# Side-chain edits in a minibinder against an Archangiaceae MXAN-0049 domain protein

The target was an Immunity MXAN-0049 protein domain-containing protein from Archangiaceae, possibly represented here by a single domain. Its site combined β-strands, which offered backbone hydrogen bonds, with surrounding loops and helices bearing both hydrophobic and charged side chains.

Target sequence: MRILDRWALNDPIEGNGQELWHGKMTDGLPISVQQPAHIALYVPGRALDFSTNALSIPIIHGKVKALFEQLELNNQMQLFPITVEGQPEPYYVMNLLRVIRCIDDARCEEVAYRTIEDGYEDRIGEYRKVVGMRIDPSKVGETEIFRPWGWQTIIIVSERVKQALEEAGVTGTRFTEV

Starting minibinder, 66 residues: MSKDDKQILALFDFLGDGNEVLAVKPDPETGKPKAEVVPFEEAVKYIAFNFPPEEVKKAHRDFFAQ

Structure prediction before any mutation:
Amino acid sequence: MRILDRWALNDPIEGNGQELWHGKMTDGLPISVQQPAHIALYVPGRALDFSTNALSIPIIHGKVKALFEQLELNNQMQLFPITVEGQPEPYYVMNLLRVIRCIDDARCEEVAYRTIEDGYEDRIGEYRKVVGMRIDPSKVGETEIFRPWGWQTIIIVSERVKQALEEAGVTGTRFTEV
Amino acid sequence: MSKDDKQILALFDFLGDGNEVLAVKPDPETGKPKAEVVPFEEAVKYIAFNFPPEEVKKAHRDFFAQ
Repeated sequence: MRILDRWALNDPIEGNGQELWHGKMTDGLPISVQQPAHIALYVPGRALDFSTNALSIPIIHGKVKALFEQLELNNQMQLFPITVEGQPEPYYVMNLLRVIRCIDDARCEEVAYRTIEDGYEDRIGEYRKVVGMRIDPSKVGETEIFRPWGWQTIIIVSERVKQALEEAGVTGTRFTEV
Repeated sequence: MSKDDKQILALFDFLGDGNEVLAVKPDPETGKPKAEVVPFEEAVKYIAFNFPPEEVKKAHRDFFAQ
């Protein structure tokens, strides 16, 4: 098996020893995090400024937090301190507060919806599959970092945010147009 | 409106080297989530599968245990 050279993060653990509930981290709802929070490496490797664990929980370096503050994005997210195993530098768990119904089904290459037969009753009506995602920009308003309703494992940003991350040399991000 | 004024997908935990990433998609034999390394542009097609969190975690652990 080829070993990837960048780190893979485990699940965040709150100060009370509980795993941070990742189902709650993608719904756009405010949370609290008991400190001190910690996240271990599942696979060791090169640290990144922006990472997610397997469940789309973003862990960001303090430089990314500072950048988001400069861009005045604080009202679109919560940031909680978290210690990353083996890292003396500050990292934060990011909880995005905006979930927007913006996927433009007619413009996507393919969509399929979750039904009762899929066995996830809490998710009926959400997307089971989206190929070639396109969004309706008129739904986004002034929001610049958010998750699309019904496919909330991904993060969408404005061009301004993308450019700022690239200009700052933030590692760990990849972008595709939607 | 211009393309530059609109949404950008900031994305993936960049688990691959260069243009490759780790993607979770249905196993063709079982239908359950399976992790594999794919080109980035192909990964965007698979991130839409809305699997239960515990099954996604298992797929990642199985991948790294090989």

In the starting model, the binder's first strand paired with the target near Ile155 and Arg174. Its first helix and the following loop lay against target Thr176 and Trp151, and its second helix crossed target Tyr42, Ala54 and Leu55.

All structures and effects on binding were computed, not measured. Each candidate carried one edit and was compared with the baseline, the best design up to that point.

## Asp4 to Asn

Binder Asp4 sat in a loop with no persistent contact with the target. With Asn in its place, the complex was predicted to be about as stable as before. Asn4 also stayed clear of the target, which probably explained why removing the charge mattered little. The starting design remained the baseline.

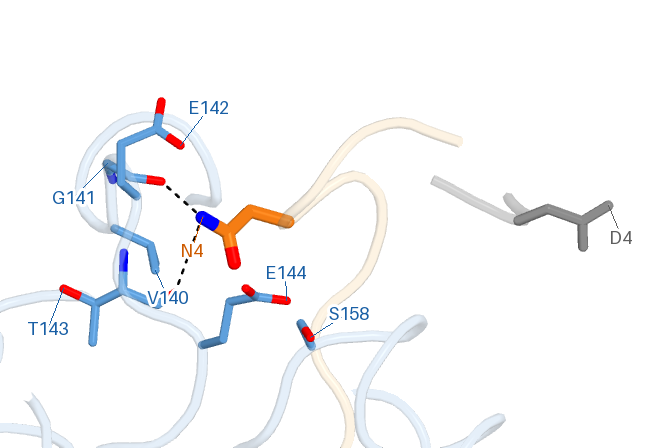
Asp4 to Asn near target Glu142 and Glu144, with the old binder laid onto the new pose, the old side chain gray, the new one orange and target residues blue. In every panel, a dashed line is a polar contact in that particular model; a bond that most other predictions lack is treated as absent in the text.

## Phe49 to Leu

Binder Phe49, in the loop between the helices, rested against target Lys129. The change to Leu left the modelled hold neither tighter nor looser. Leu49 met the same lysine, suggesting that an aliphatic group could serve as well as a ring. The edit was not retained.

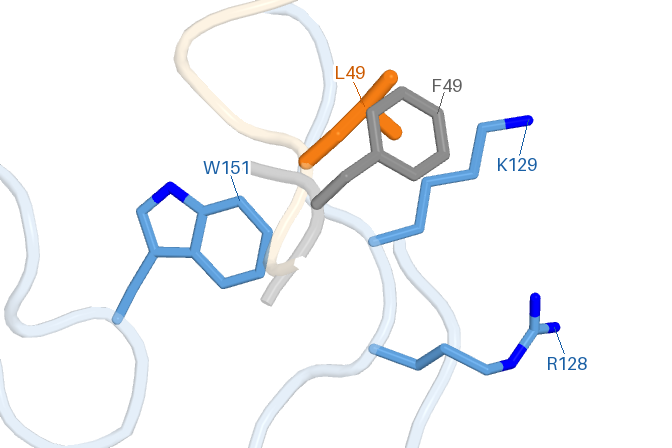
Phe49 to Leu, with target Arg128, Lys129 and Trp151.

## Lys57 to Asn

Lys57, on the binder's second helix, formed salt bridges with target Asp11 and Glu19 and touched Leu55. Predicted binding after the edit to Asn was, tentatively, unchanged. Asn57 still touched Leu55 and hydrogen-bonded to Asp11, perhaps enough to replace ion pairs, which water often weakens. The baseline kept Lys.

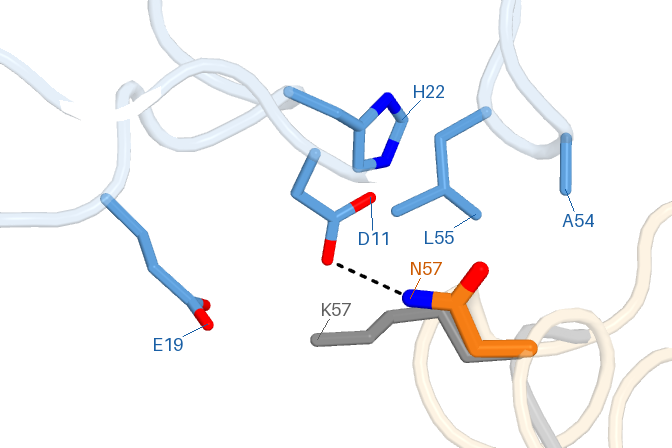
Lys57 to Asn, with target Asp11, Glu19 and Leu55.

## Pro52 to Asp

Binder Pro52 lay against target Tyr120, just ahead of the second helix. Once it became Asp, the computed stability of the complex stayed about level. Asp52 only grazed the tyrosine, so that contact was probably either minor or offset by new packing elsewhere. Pro stayed.

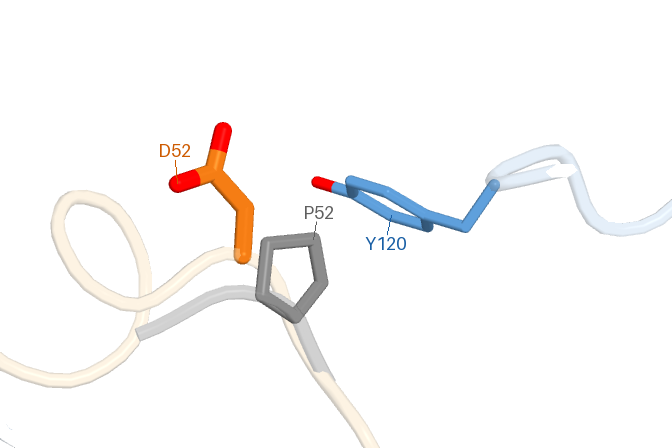
Pro52 to Asp beside target Tyr120.

## Phe63 to Val

Phe63, late in the binder's second helix, touched target Met1. Changing it to Val neither tightened nor loosened the predicted hold. Val63 met target Ile3 instead, hinting that the target's amino-terminal segment accepted more than one hydrophobic shape. The edit was set aside.

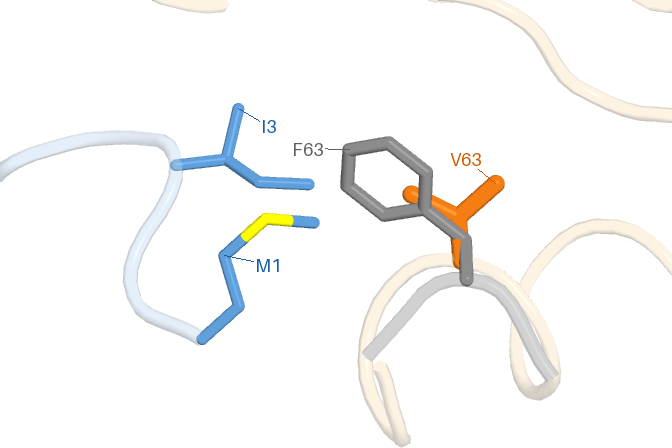
Phe63 to Val, with target Met1 and Ile3.

## Phe14 to His

Binder Phe14, in the loop after the first strand, leaned on target Arg174 and hydrogen-bonded through its backbone to Arg6. After the edit to His, modelled binding appeared unchanged. His14 kept both contacts, added packing against target Gly172 and Thr173, and paired its backbone with that of Gly172. These additions brought no evident advantage, and His was not adopted.

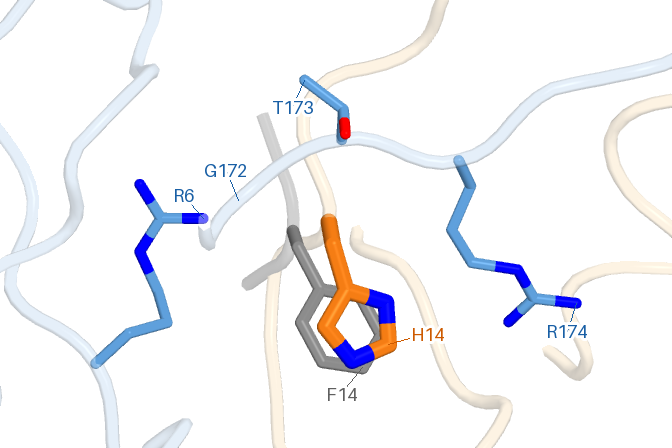
Phe14 to His, with target Arg6, Gly172, Thr173 and Arg174.

## Leu11 to Ile

Leu11, in the binder's first strand, shared a backbone hydrogen bond with target Arg174. With Ile there, the complex was expected to be about as stable as the baseline. Ile11 paired with target Ile155 instead and nestled among Phe50, Val157, Thr173 and Phe175. The new partners suggested a different strand register, but the baseline stood.

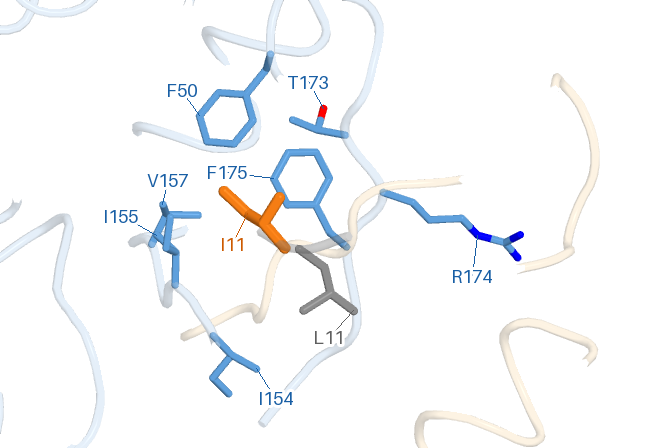
Leu11 to Ile among target Phe50, Ile155, Val157 and Phe175.

## Leu11 to His

The same binder leucine, backbone-paired with target Arg174, was next changed to His. The computed hold was neither firmer nor weaker. His11 also paired with target Ile155, and contacted Phe50, Thr173 and Phe175. Since such different residues settled alike, backbone pairing may have counted for more than side-chain identity. Leu was kept.

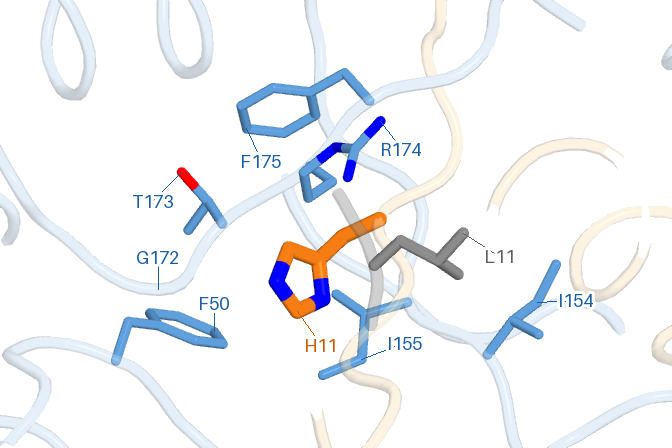
Leu11 to His among target Phe50, Ile155, Thr173 and Phe175.

## Phe40 to Val

Phe40, on the binder's first helix, lay against target Arg174. Predicted binding after the edit to Val was, tentatively, improved. Val40 touched both Arg174 and Thr176 of the target. The binder also gained a hydrogen bond from Gln7 to target Glu177 and further packing through its own Ile8 and Leu9, although its Leu15 lost contacts. The smaller side chain plausibly let the helix and strand settle more comfortably on the target. This candidate became the baseline.

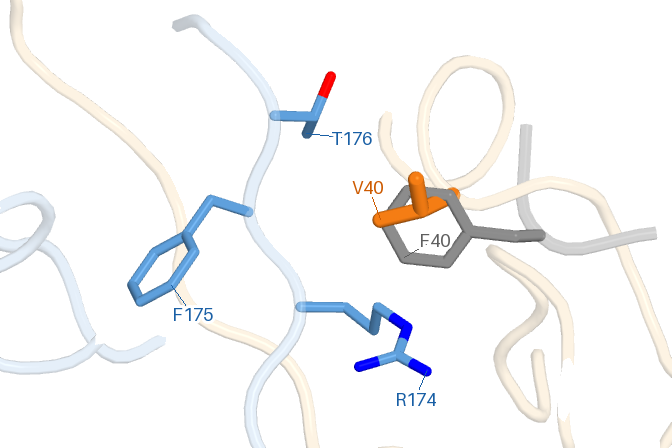
Phe40 to Val, with target Arg174, Phe175 and Thr176.

## Phe64 to Ile

In the new baseline, Phe64 on the binder's second helix contacted target Ile3, Ala8 and Val43. Given Ile at this position, the complex was predicted to be about equally stable. Ile64 kept Val43 and exchanged the other partners for target Leu4 and Tyr42, consistent with a broad, tolerant hydrophobic patch. The edit was not carried forward.

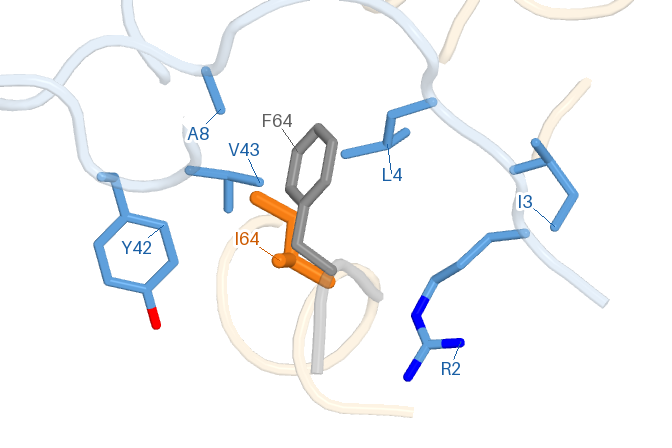
Phe64 to Ile, with target Ile3, Leu4, Ala8, Tyr42 and Val43.

## Phe12 to Asp

Binder Phe12, in the first strand, now supplied the backbone hydrogen bond to target Arg174. The change to Asp loosened the predicted hold. Asp12 only brushed target Gly172, Thr173 and Arg174, and the binder shifted on the target, its Gln7 losing hydrogen bonds to target Glu159 and Glu177. Aspartate is a poor strand former and costly to bury, and either property could have disturbed the pairing. The baseline kept Phe.

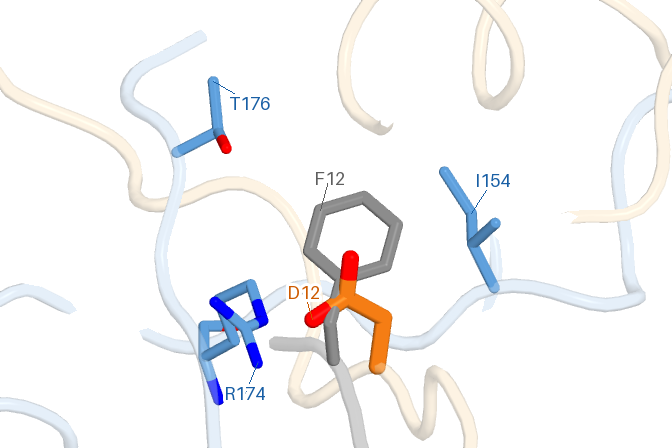
Phe12 to Asp, with target Ile154, Arg174 and Thr176.

## Ile47 to Phe

Binder Ile47, in the loop after the first helix, touched target Ile154 and hydrogen-bonded through its backbone to Trp151. Computed binding after the edit to Phe seemed unchanged. Phe47 reproduced both contacts, suggesting that extra hydrophobic bulk had little to offer here. Phe was not adopted.

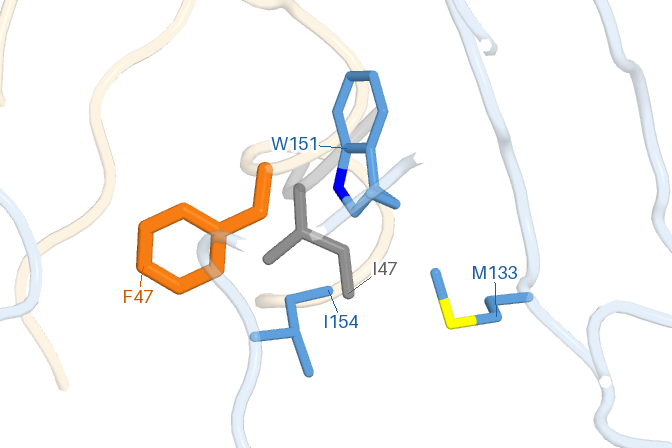
Ile47 to Phe, with target Met133, Trp151 and Ile154.

## Ala48 to Trp

Next along the binder loop, Ala48 paired its backbone with target Val130. With Trp substituted, the modelled complex was about as stable as before. Trp48 lay against target Val130, Trp151 and Ile154 but lacked the backbone bond, so gain and loss may have cancelled. Ala remained.

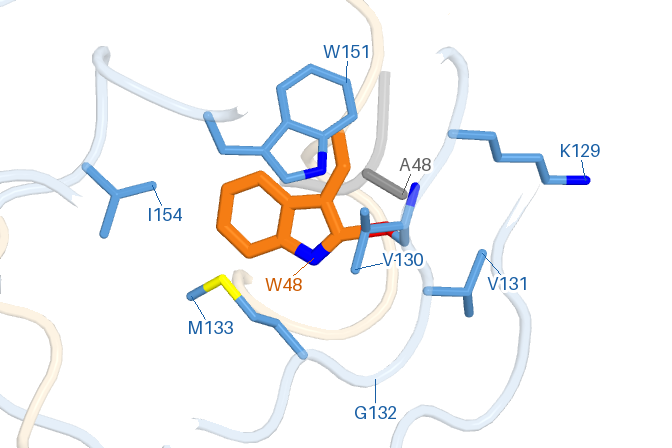
Ala48 to Trp, with target Val130, Trp151 and Ile154.

## Asp13 to Asn

Asp13, ending the binder's first strand, formed a salt bridge with target Arg6, hydrogen-bonded to Thr52 and touched Ser51. Changing it to Asn made the expected hold neither tighter nor looser. Asn13 hydrogen-bonded to target Arg6 and to the backbone of Phe50, Thr52 and Gly172. A neutral polar network apparently could stand in for the charged one. The baseline kept Asp.

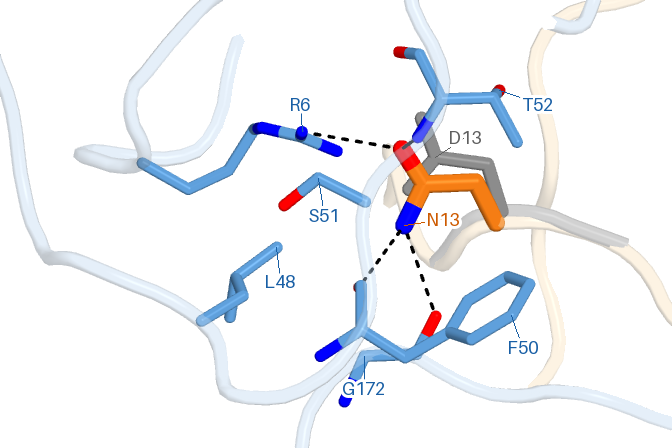
Asp13 to Asn, with target Arg6, Phe50, Ser51, Thr52 and Gly172.

## Phe14 to Gln

In this baseline, binder Phe14 rested on target Leu48, Gly172 and Arg174, with its backbone hydrogen-bonded to Arg6 and Gly172. After the edit to Gln, predicted binding appeared improved. Gln14 gave up Leu48, kept the other contacts and added a side-chain hydrogen bond to the Gly172 backbone. Nearby, the backbone of binder Asp17 gained a bond to target Arg174.

The flexible amide may have helped by making a bond that Phe could not, and that His had not made on the earlier baseline. Gln14 was carried forward with Val40.

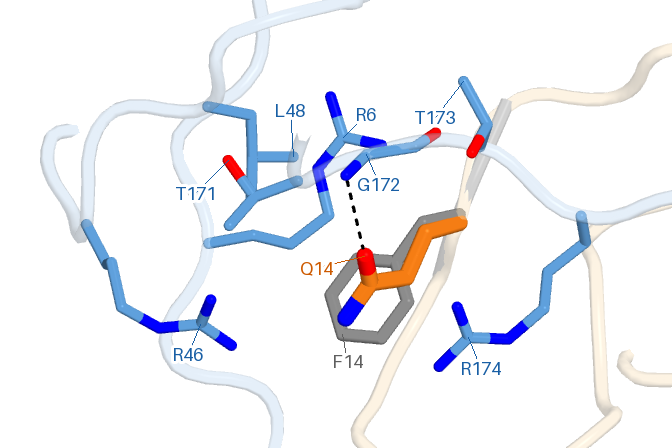
Phe14 to Gln, with target Arg6, Leu48, Gly172 and Arg174.

## Ile47 to Asn

With Gln14 and Val40 in place, the binder's loop residue Ile47 had no lasting contact with the target. When it became Asn, the complex was predicted to be far more stable. Asn47 settled against target Trp151 and Thr153. The backbones of binder Val44 and Gln7 gained hydrogen bonds to target Trp151 and Glu159, respectively, while losses included the salt bridge from binder Asp17 to target Arg46.

Asparagine readily adopts turn conformations that are less accessible to Ile or Phe, so it may have let the loop fit the target better. The contacts alone did not explain the size of the gain. The edit was retained.

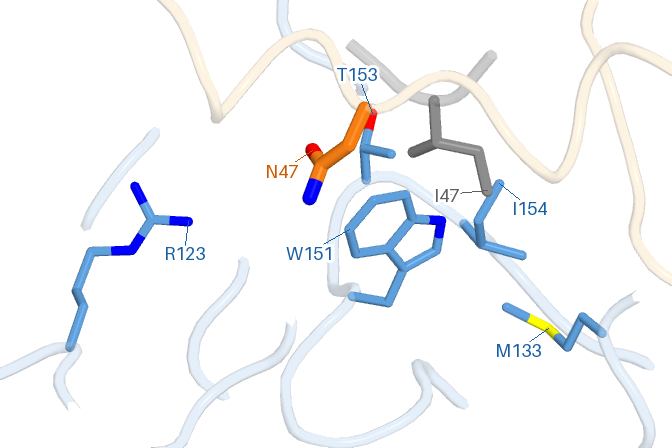
Ile47 to Asn, with target Arg123, Trp151 and Thr153.

## The design with Phe14 to Gln, Phe40 to Val and Ile47 to Asn

The best design overall combined these three edits. Its predicted binding ranked far above that of the start, and its interface was modelled with confidence.

Final sequence: MSKDDKQILALFDQLGDGNEVLAVKPDPETGKPKAEVVPVEEAVKYNAFNFPPEEVKKAHRDFFAQ

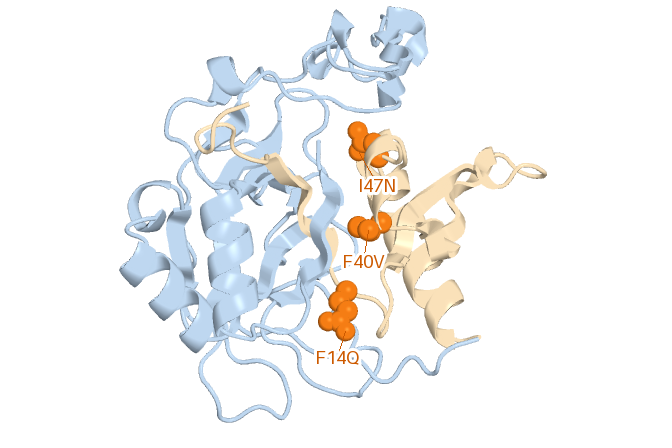
The whole final complex, with the target pale blue, the binder pale orange and the side chains that differ from the start as orange spheres.

## What the predictions favored

The models favored an interface built on strand pairing. Binder residues Gln7 to Phe12 made backbone hydrogen bonds with two target segments, Ile155 to Glu159 and Arg174 to Val178. Binder Leu11 ended up beside target Phe50 and Phe175, as Ile and His had, so that placement required neither edit. At binder position 13, either Asp or Asn served to engage target Arg6 and Thr52.

Around this strand, the predictions favored compact Val at binder position 40 against target Arg174 and Thr176, Gln at position 14 to reach the backbone of target Gly172, and above all Asn at position 47 beside target Trp151 and Thr153. Each preference was established only in the baseline on which it was tried. The binder's second helix covered the target surface around Tyr42 and Leu55 and was more permissive, accepting Asn at position 57 or a smaller hydrophobic residue at 63 or 64.

The predictions argued against Asp at binder position 12, within the paired strand, and gave no reward for added aromatic bulk at 47 or 48. They favored keeping the strand pairing intact and flanking it with compact or polar side chains suited to the local shape of the target.